# Mutating a nanobody against a Rhizobium AraC-type domain

The target is an AraC-type arabinose-binding/dimerisation domain-containing protein from Rhizobium.

Target sequence: MFGPMREYLRIPIRVEVVRADEIISASGERWDSVPHWAVECYGHGQMVVAETGVTLFNGSEALRAQPGDFVVRDHKGAFSVYDQTAFDQSFMPAHSAEVYKLHAA

Starting nanobody, numbered sequentially along the chain: DVQLVESGGGLVQPGGSLRLSCAASGFTSSTLHLGWFRQAPGKEREFIGAIDLNSGRAWYAYSEKGRFTISRDNSKNTLYLQMNSLRPEDTAVYYCAAISRSPSSYRLQFYWGQGTLVTVSS

Here is the predicted structure of the unmutated complex.
Amino acid sequence: MFGPMREYLRIPIRVEVVRADEIISASGERWDSVPHWAVECYGHGQMVVAETGVTLFNGSEALRAQPGDFVVRDHKGAFSVYDQTAFDQSFMPAHSAEVYKLHAA
Amino acid sequence: DVQLVESGGGLVQPGGSLRLSCAASGFTSSTLHLGWFRQAPGKEREFIGAIDLNSGRAWYAYSEKGRFTISRDNSKNTLYLQMNSLRPEDTAVYYCAAISRSPSSYRLQFYWGQGTLVTVSS
């Protein structure tokens, strides 16, 4: 005999996001317009910026973000890349997450 | 088919200089960068620097700032790594790599040469 199902929501984890377009636009001109972690990645040689996109190195692996893509840095500092559709399906603004938590109660 | 062959490795004294070559061919429109990596014994392979094929611009890992220079001779399809002020900790196998788009992933696909050994020792 099973009791009634109880539904819970997992507490959302914040991530940091920047569009590849913003990094491309900032390179060489306006680095103060992008997140500090992106400036650090560039300064540490983890990030290569070109007009055609941004390459992020992680050891012997690399990710490529094209204009229109989103670069996401998680709470452990790991990077991932999403196009607009995948980003919209995977993330919400932190403000919306606070509202969502209140409504789920 | 991407083919990469490194050469120019050898034994060099601390403080010395060495120039590595990479004969590189078979690039496609998906190939974005040509780069140099190295792997010291017991360590993970690490990025040294790369050239973007579209812009021709080179850039480098911070740890190698000012000692290493990457250049390319388009007429010979050769990538170079000029290493100056060499130190014993630069002892490693040096790899040339072609870095290309992958059709199913934001992960780039790496094509590696077989490597050339550089030993910095007195």
């Amino acid at each position: 005999m099973f009791g009634p199902m109880r539904e819970y929501l997992r507490i959302p984890i914040r991530v940091e996001v920047v569009r590849a377009d913003e990094i491309i636009s900032a390179s060489g001109e306006r680095w103060d317009s992008v997140p500090h972690w992106a400036v650090e990645c560039y300064g540490h040689g983890q990030m290569v910026v070109a007009e055609t996109g941004v390459t992020l190195f992680n050891g012997s692996e690399a990710l490529r973000a094209q204009p229109g893509d989103f670069v996401v840095r998680d709470h452990k500092g790991a990077f991932s890349v999403y196009d607009q559709t995948a980003f919209d399906q995977s993330f919400m603004p932190a403000h919306s997450a606070e509202v969502y938590k209140l409504h789920a109660a | 088919d991407v083919q990469l062959v490194e050469s120019g490795g050898g034994l060099v004294q601390p403080g010395g200089s060495l120039r590595l070559s990479c004969a590189a061919s078979g690039f496609t429109s998906s190939t974005l960068h040509l780069g140099w990596f190295r792997q010291a014994p017991g360590k993970e392979r690490e990025f040294i620097g790369a050239i973007d094929l579209n812009s021709g611009r080179a850039w480098y890992a911070y740890s190698e700032k000012g000692r290493f220079t990457i250049s390319r001779d388009n007429s010979k399809n050769t990538l170079y790594l000029q290493m100056n002020s060499l130190r014993p900790e630069d002892t490693a196998v040096y790899y040339c790599a072609a870095i290309s788009r992958s059709p199913s992933s934001y992960r780039l696909q790496f094509y590696w040469g077989q490597g050339t050994l550089v030993t910095v020792s007195s």

Every structure described here, and every gain, loss or neutral effect, is a computational estimate rather than a measurement.

Mutant 1 has asparagine in place of Arg101, a residue in the binder's CDR3 loop that lies near the like-charged target Arg64. The variant is predicted to bind about as well as the parent sequence, the best design so far, which is retained. Asn101 only grazes target Gln66, and relieving the charge repulsion appears to gain little.

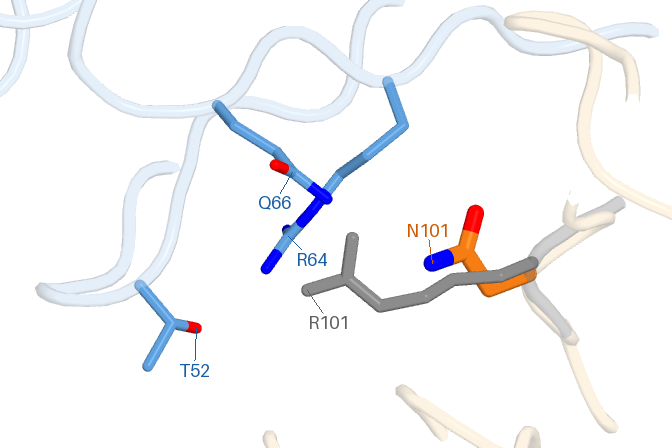
Asparagine (orange) in place of Arg101 (gray), with target Thr52, Arg64 and Gln66 (blue). Each close-up shows one of several predicted models, with close polar atoms joined by dashes; the discussion ignores those that don't recur across predictions.

Mutant 2 has isoleucine in place of CDR3 Leu108, which forms a backbone hydrogen bond with target Ala62 and rests against Ala62, Leu63 and Arg64. The modelled binder falls far short of the parent sequence. It cannot be placed reliably, perhaps because branching next to the backbone fits poorly against this target strand.

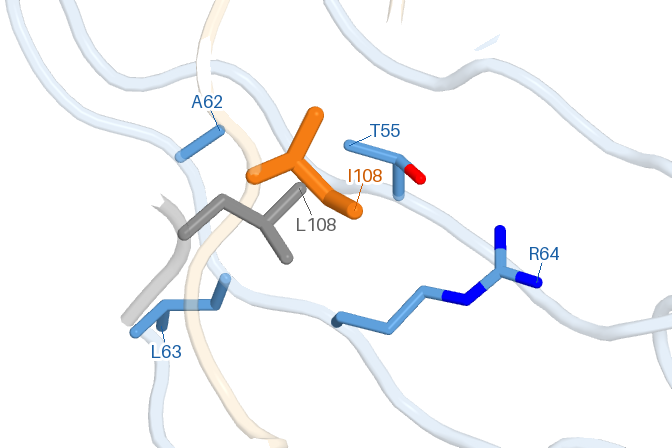
Isoleucine in place of Leu108, with target Ala62, Leu63 and Arg64.

Mutant 3 changes CDR2, with lysine in place of Asp52, which brushes target Ala50, and tryptophan in place of Arg57, which hydrogen-bonds to target Tyr42. The pair is expected to weaken the complex greatly. No dependable structure emerges, and neither mutation can be blamed alone.

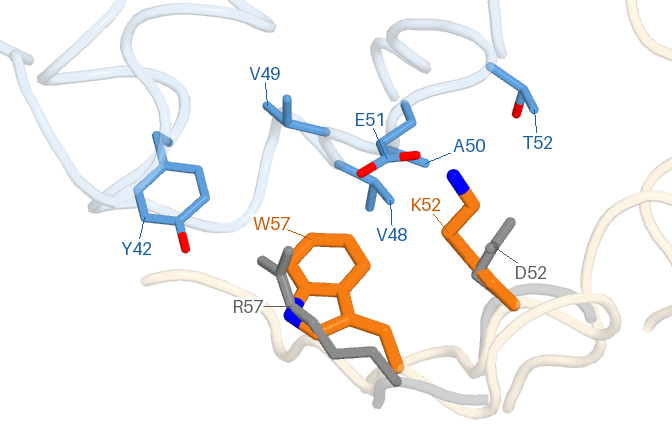
Lysine in place of Asp52 and tryptophan in place of Arg57, overlaid on the parent pose, with target Tyr42 and Ala50.

Mutant 4 has tryptophan in place of Asp52, at the edge of contact with target Ala50. The mutation is predicted to reduce affinity. The binding geometry is uncertain, but a bulky ring may be hard to accommodate here.

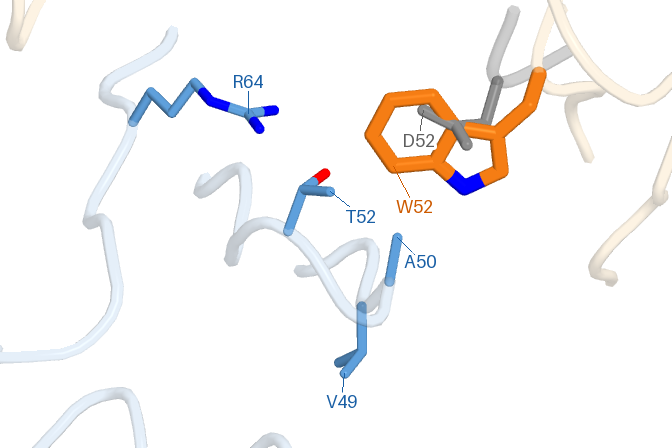
Tryptophan in place of Asp52, with target Ala50 and Thr52.

Mutant 5 has isoleucine in place of Arg101, the neighbor of target Arg64. This variant is computed to bind far worse, with no trustworthy pose. Since asparagine is tolerated, isoleucine's branched, hydrophobic side chain is a likelier cause than the lost charge.

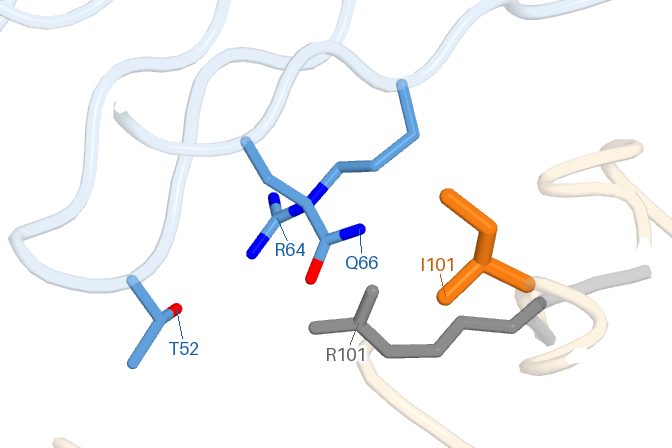
Isoleucine in place of Arg101, overlaid on the parent pose, with target Arg64 and Gln66.

Mutant 6 has leucine in place of CDR1 His33, which both touches and hydrogen-bonds to target Thr55. In the prediction, the binder badly underperforms the parent sequence. Its contacts are unresolved, but leucine's side chain cannot form that hydrogen bond, which may explain the loss.

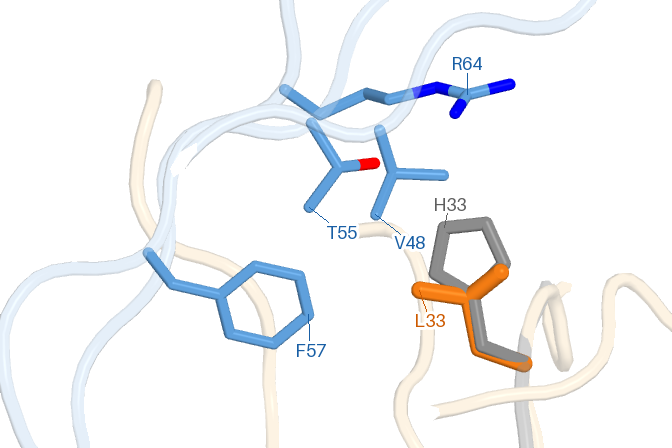
Leucine in place of His33, overlaid on the parent pose, with target Thr55 and Phe57.

Mutant 7 has histidine in place of Tyr106 and serine in place of Phe110, both in CDR3. Tyr106 pairs its backbone with target Arg64, leans on Val81 and hydrogen-bonds to Asp83, while Phe110 covers target Phe57, Ser60, Glu61 and Ala62. A much weaker complex is expected. No clear pose results; lost aromatic packing is plausible, but this mutant cannot separate the two effects.

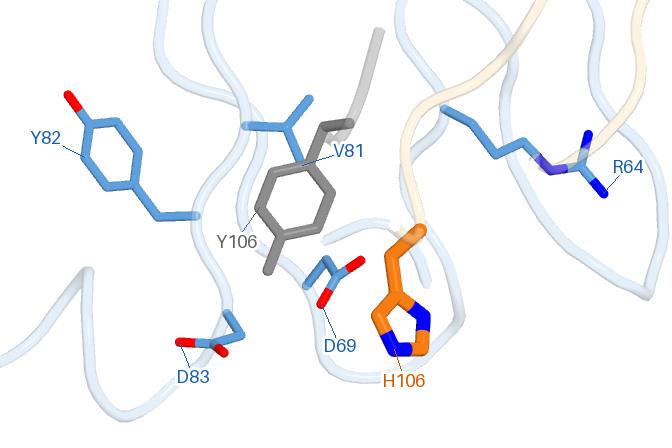
Histidine in place of Tyr106, overlaid on the parent pose, with target Arg64, Val81 and Asp83.

Mutant 8 has methionine in place of Arg57, the partner of target Tyr42, and tyrosine in place of Phe110, which lies over target Phe57 and Ser60 to Ala62. Predicted affinity drops sharply. The arrangement is uncertain, and either mutation could contribute, tyrosine perhaps by forcing a hydroxyl into a snug site.

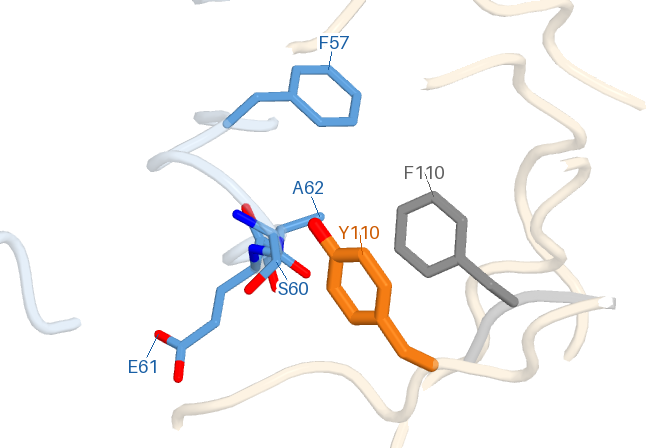
Tyrosine in place of Phe110, with target Phe57, Ser60, Glu61 and Ala62.

Mutant 9 has tyrosine in place of Arg57, beside target Tyr42, and glutamine in place of Leu108, along target Ala62 to Arg64. The variant binds far worse in the model and has no reliable placement. Polar glutamine may replace leucine's packing poorly, although its effect is not isolated.

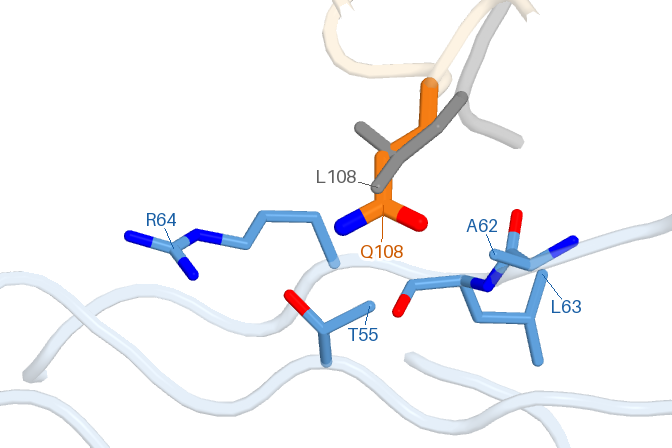
Glutamine in place of Leu108, overlaid on the parent pose, with target Ala62, Leu63 and Arg64.

Mutant 10 has only isoleucine in place of Arg57, which hydrogen-bonds to target Tyr42. The modelled binder performs like the parent sequence, so arginine stays. Ile57 makes no consistent target contact, suggesting that the bond is dispensable and that the accompanying mutations may have driven the losses in mutants 3, 8 and 9.

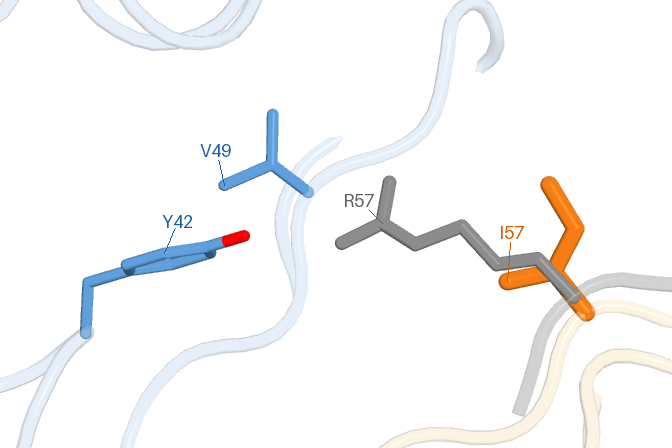
Isoleucine in place of Arg57, with target Tyr42 and Val49.

Mutant 11 has lysine in place of CDR2 Trp59, which sits against target Val48. The mutation is expected to strengthen the complex, and it enters the parent sequence. Lys59 keeps the Val48 contact, lies along target Tyr42 and hydrogen-bonds to its backbone. Lysine probably suits this spot because its flexible carbon chain can pack while its amine reaches a carbonyl.

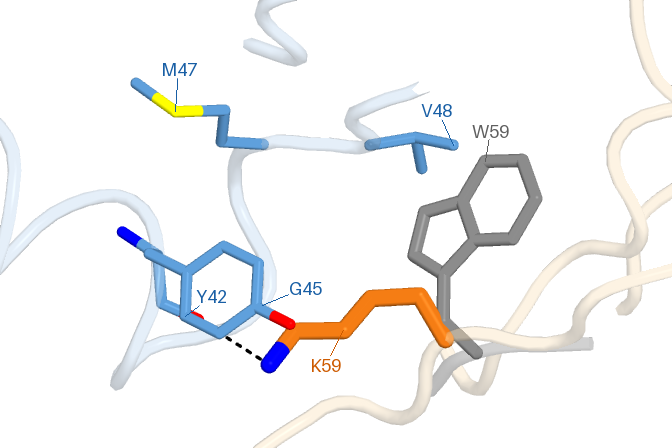
Lysine in place of Trp59, with target Tyr42 and Val48.

Mutant 12 has histidine in place of Tyr106, which in the new parent sequence touches target Val81 and hydrogen-bonds to the backbones of Arg64 and Asp83. The mutation is predicted to enhance affinity and is carried forward. His106 loses the Asp83 bond but keeps the other contacts and adds a second bond to the backbone of target Arg64. The smaller ring may secure CDR3 better against that strand, which casts suspicion on the serine in mutant 7.

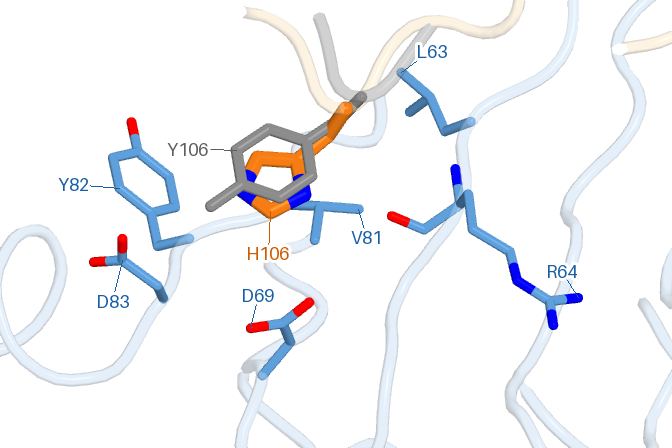
Histidine in place of Tyr106, with target Arg64, Val81 and Asp83.

Mutant 13 has threonine in place of Phe110, whose ring spans target Phe57 and Ser60 to Ala62. Computed binding is far worse. Thr110 merely skims target Ser60 and Ala62. Elsewhere, binder His33 gains a hydrogen bond to target Arg64, binder Phe47 meets target Val48, and binder Tyr62 trades its packing and backbone bond with target His44 for contact with Tyr42. The ring seems to hold the wider interface in position.

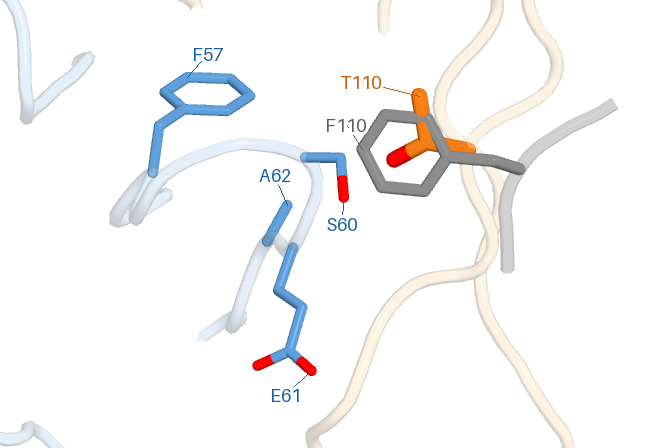
Threonine in place of Phe110, with target Phe57, Ser60, Glu61 and Ala62.

Mutant 14 again has isoleucine in place of Leu108, which now contacts target Ala62 and Arg64 and retains its backbone bond to Ala62. The binder is predicted to trail the parent sequence by a wide margin. Once more there is no convincing pose, suggesting that leucine's shape matters beyond its hydrophobicity.

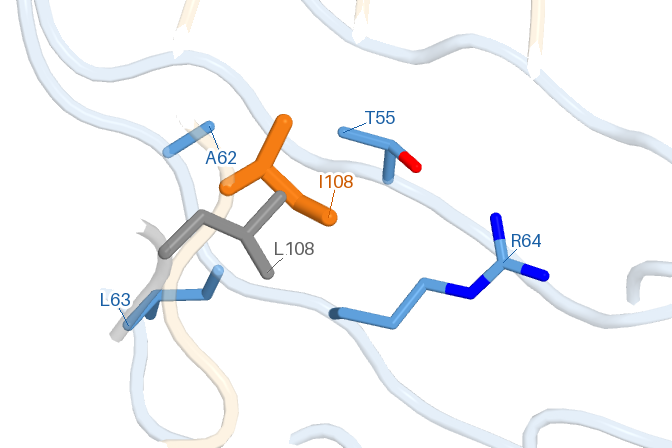
Isoleucine in place of Leu108, with target Thr55, Ala62 and Arg64.

Mutant 15 has serine in place of both CDR2 Asn54, which grazes target Thr52, and Arg101, which now lacks a persistent target contact. Together they are expected to strengthen the complex, and both join the parent sequence. Ser54 lightly touches target Ala50 and Thr52, while Ser101 finds no steady partner. These contacts do not explain the gain, and neither serine can be credited alone.

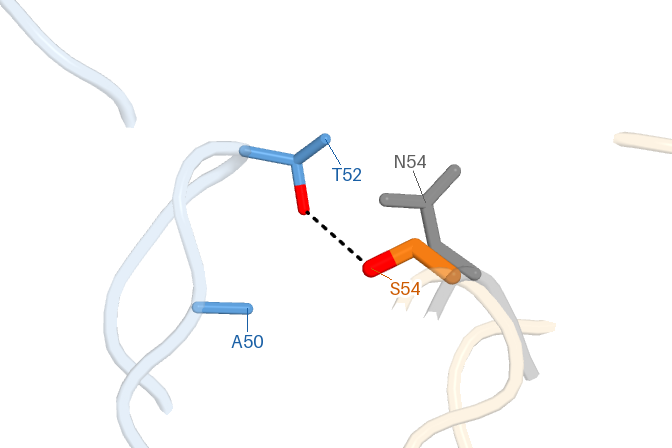
Serine in place of Asn54, with target Ala50 and Thr52.

Mutant 16 has phenylalanine in place of CDR3 Ile99, which presses on target Phe57, and glutamine in place of His106, which engages target Arg64 and Val81. The pair greatly reduces predicted affinity. Without a reliable structure, crowding at position 99 and loss of the ring at 106 both remain possible causes.

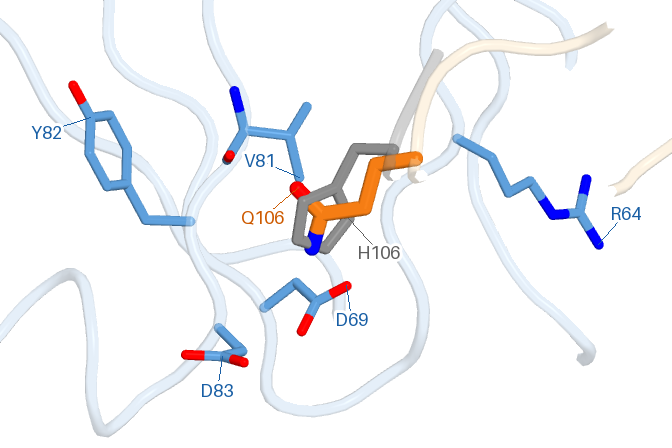
Glutamine in place of His106, with target Arg64 and Val81.

Mutant 17 has tyrosine in place of CDR3 Arg107, which forms a salt bridge with target Glu61. The variant is predicted to bind about the same and is not kept. Tyr107 rests on target Leu63, while target Phe57 gains contact with binder His33 and loses it with binder Phe110. New packing may offset the lost salt bridge.

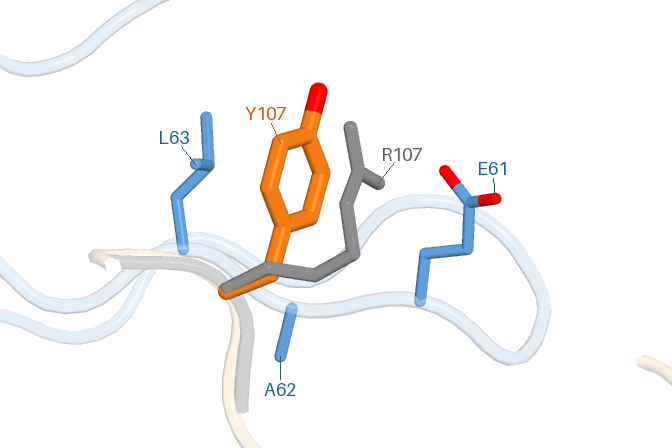
Tyrosine in place of Arg107, with target Glu61 and Leu63.

Mutant 18 restores tryptophan in place of Lys59, which lies against target Tyr42 and Val48. The modelled binder underperforms the parent sequence, so lysine stays. Trp59 touches both residues and target Val49 too, so the contacts alone do not explain the loss, though it agrees with mutant 11.

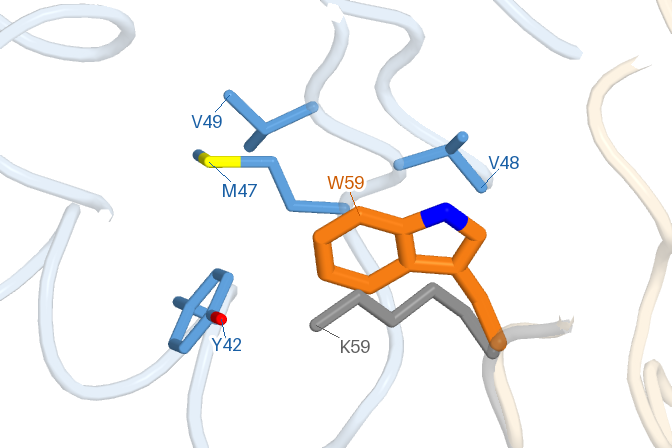
Tryptophan in place of Lys59, with target Tyr42, Val48 and Val49.

Mutant 19 has histidine in place of Arg107, the salt-bridge partner of target Glu61. The mutation is expected to leave the complex about as strong as before and is not adopted. Like tyrosine, His107 settles against target Leu63, again suggesting that packing can substitute for charge pairing here.

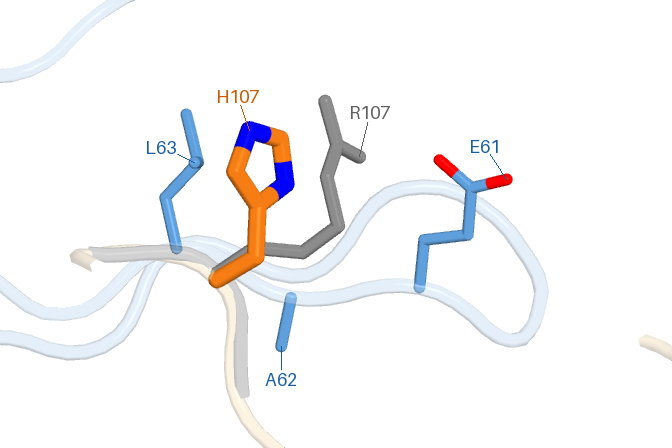
Histidine in place of Arg107, with target Glu61 and Leu63.

The best design overall is mutant 15, which carries Ser54, Lys59, Ser101 and His106. Its interface is modelled with confidence, and it is predicted to bind far better than the starting nanobody.

Final sequence: DVQLVESGGGLVQPGGSLRLSCAASGFTSSTLHLGWFRQAPGKEREFIGAIDLSSGRAKYAYSEKGRFTISRDNSKNTLYLQMNSLRPEDTAVYYCAAISSSPSSHRLQFYWGQGTLVTVSS

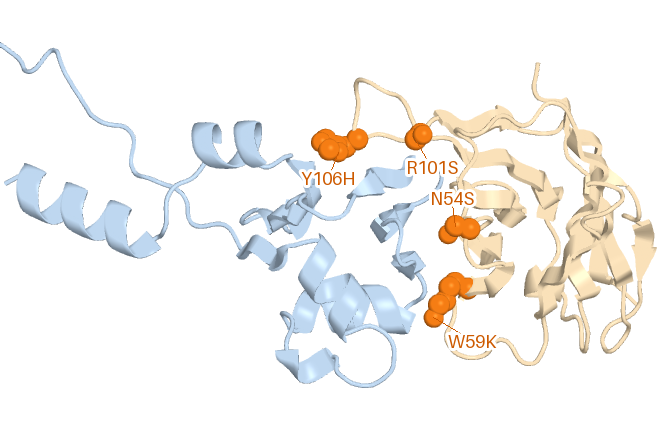
The final complex, with the target pale blue, the binder pale orange and the mutated side chains as orange spheres.

Against this target, the predictions favor a CDR3 that pairs its backbone with the target strand from Ala62 to Arg64. That loop does best with a compact, hydrogen-bonding histidine at 106, leucine at 108 and a phenylalanine ring at 110. Binder Phe37, Phe47, Ile99 and Phe110 form a hydrophobic cluster around target Phe57, though the first three are not tested individually. Alongside it, the predictions favor binder His33 bonding to target Thr55 and a slender lysine at 59 against target Tyr42 and Val48.

Binder position 57 tolerates isoleucine, 107 accepts tyrosine or histidine, and small serines are favored as a pair at 54 and 101. The predictions argue against isoleucine at 101 or 108, tryptophan at 52 or 59, leucine at 33 and a small polar side chain at 110.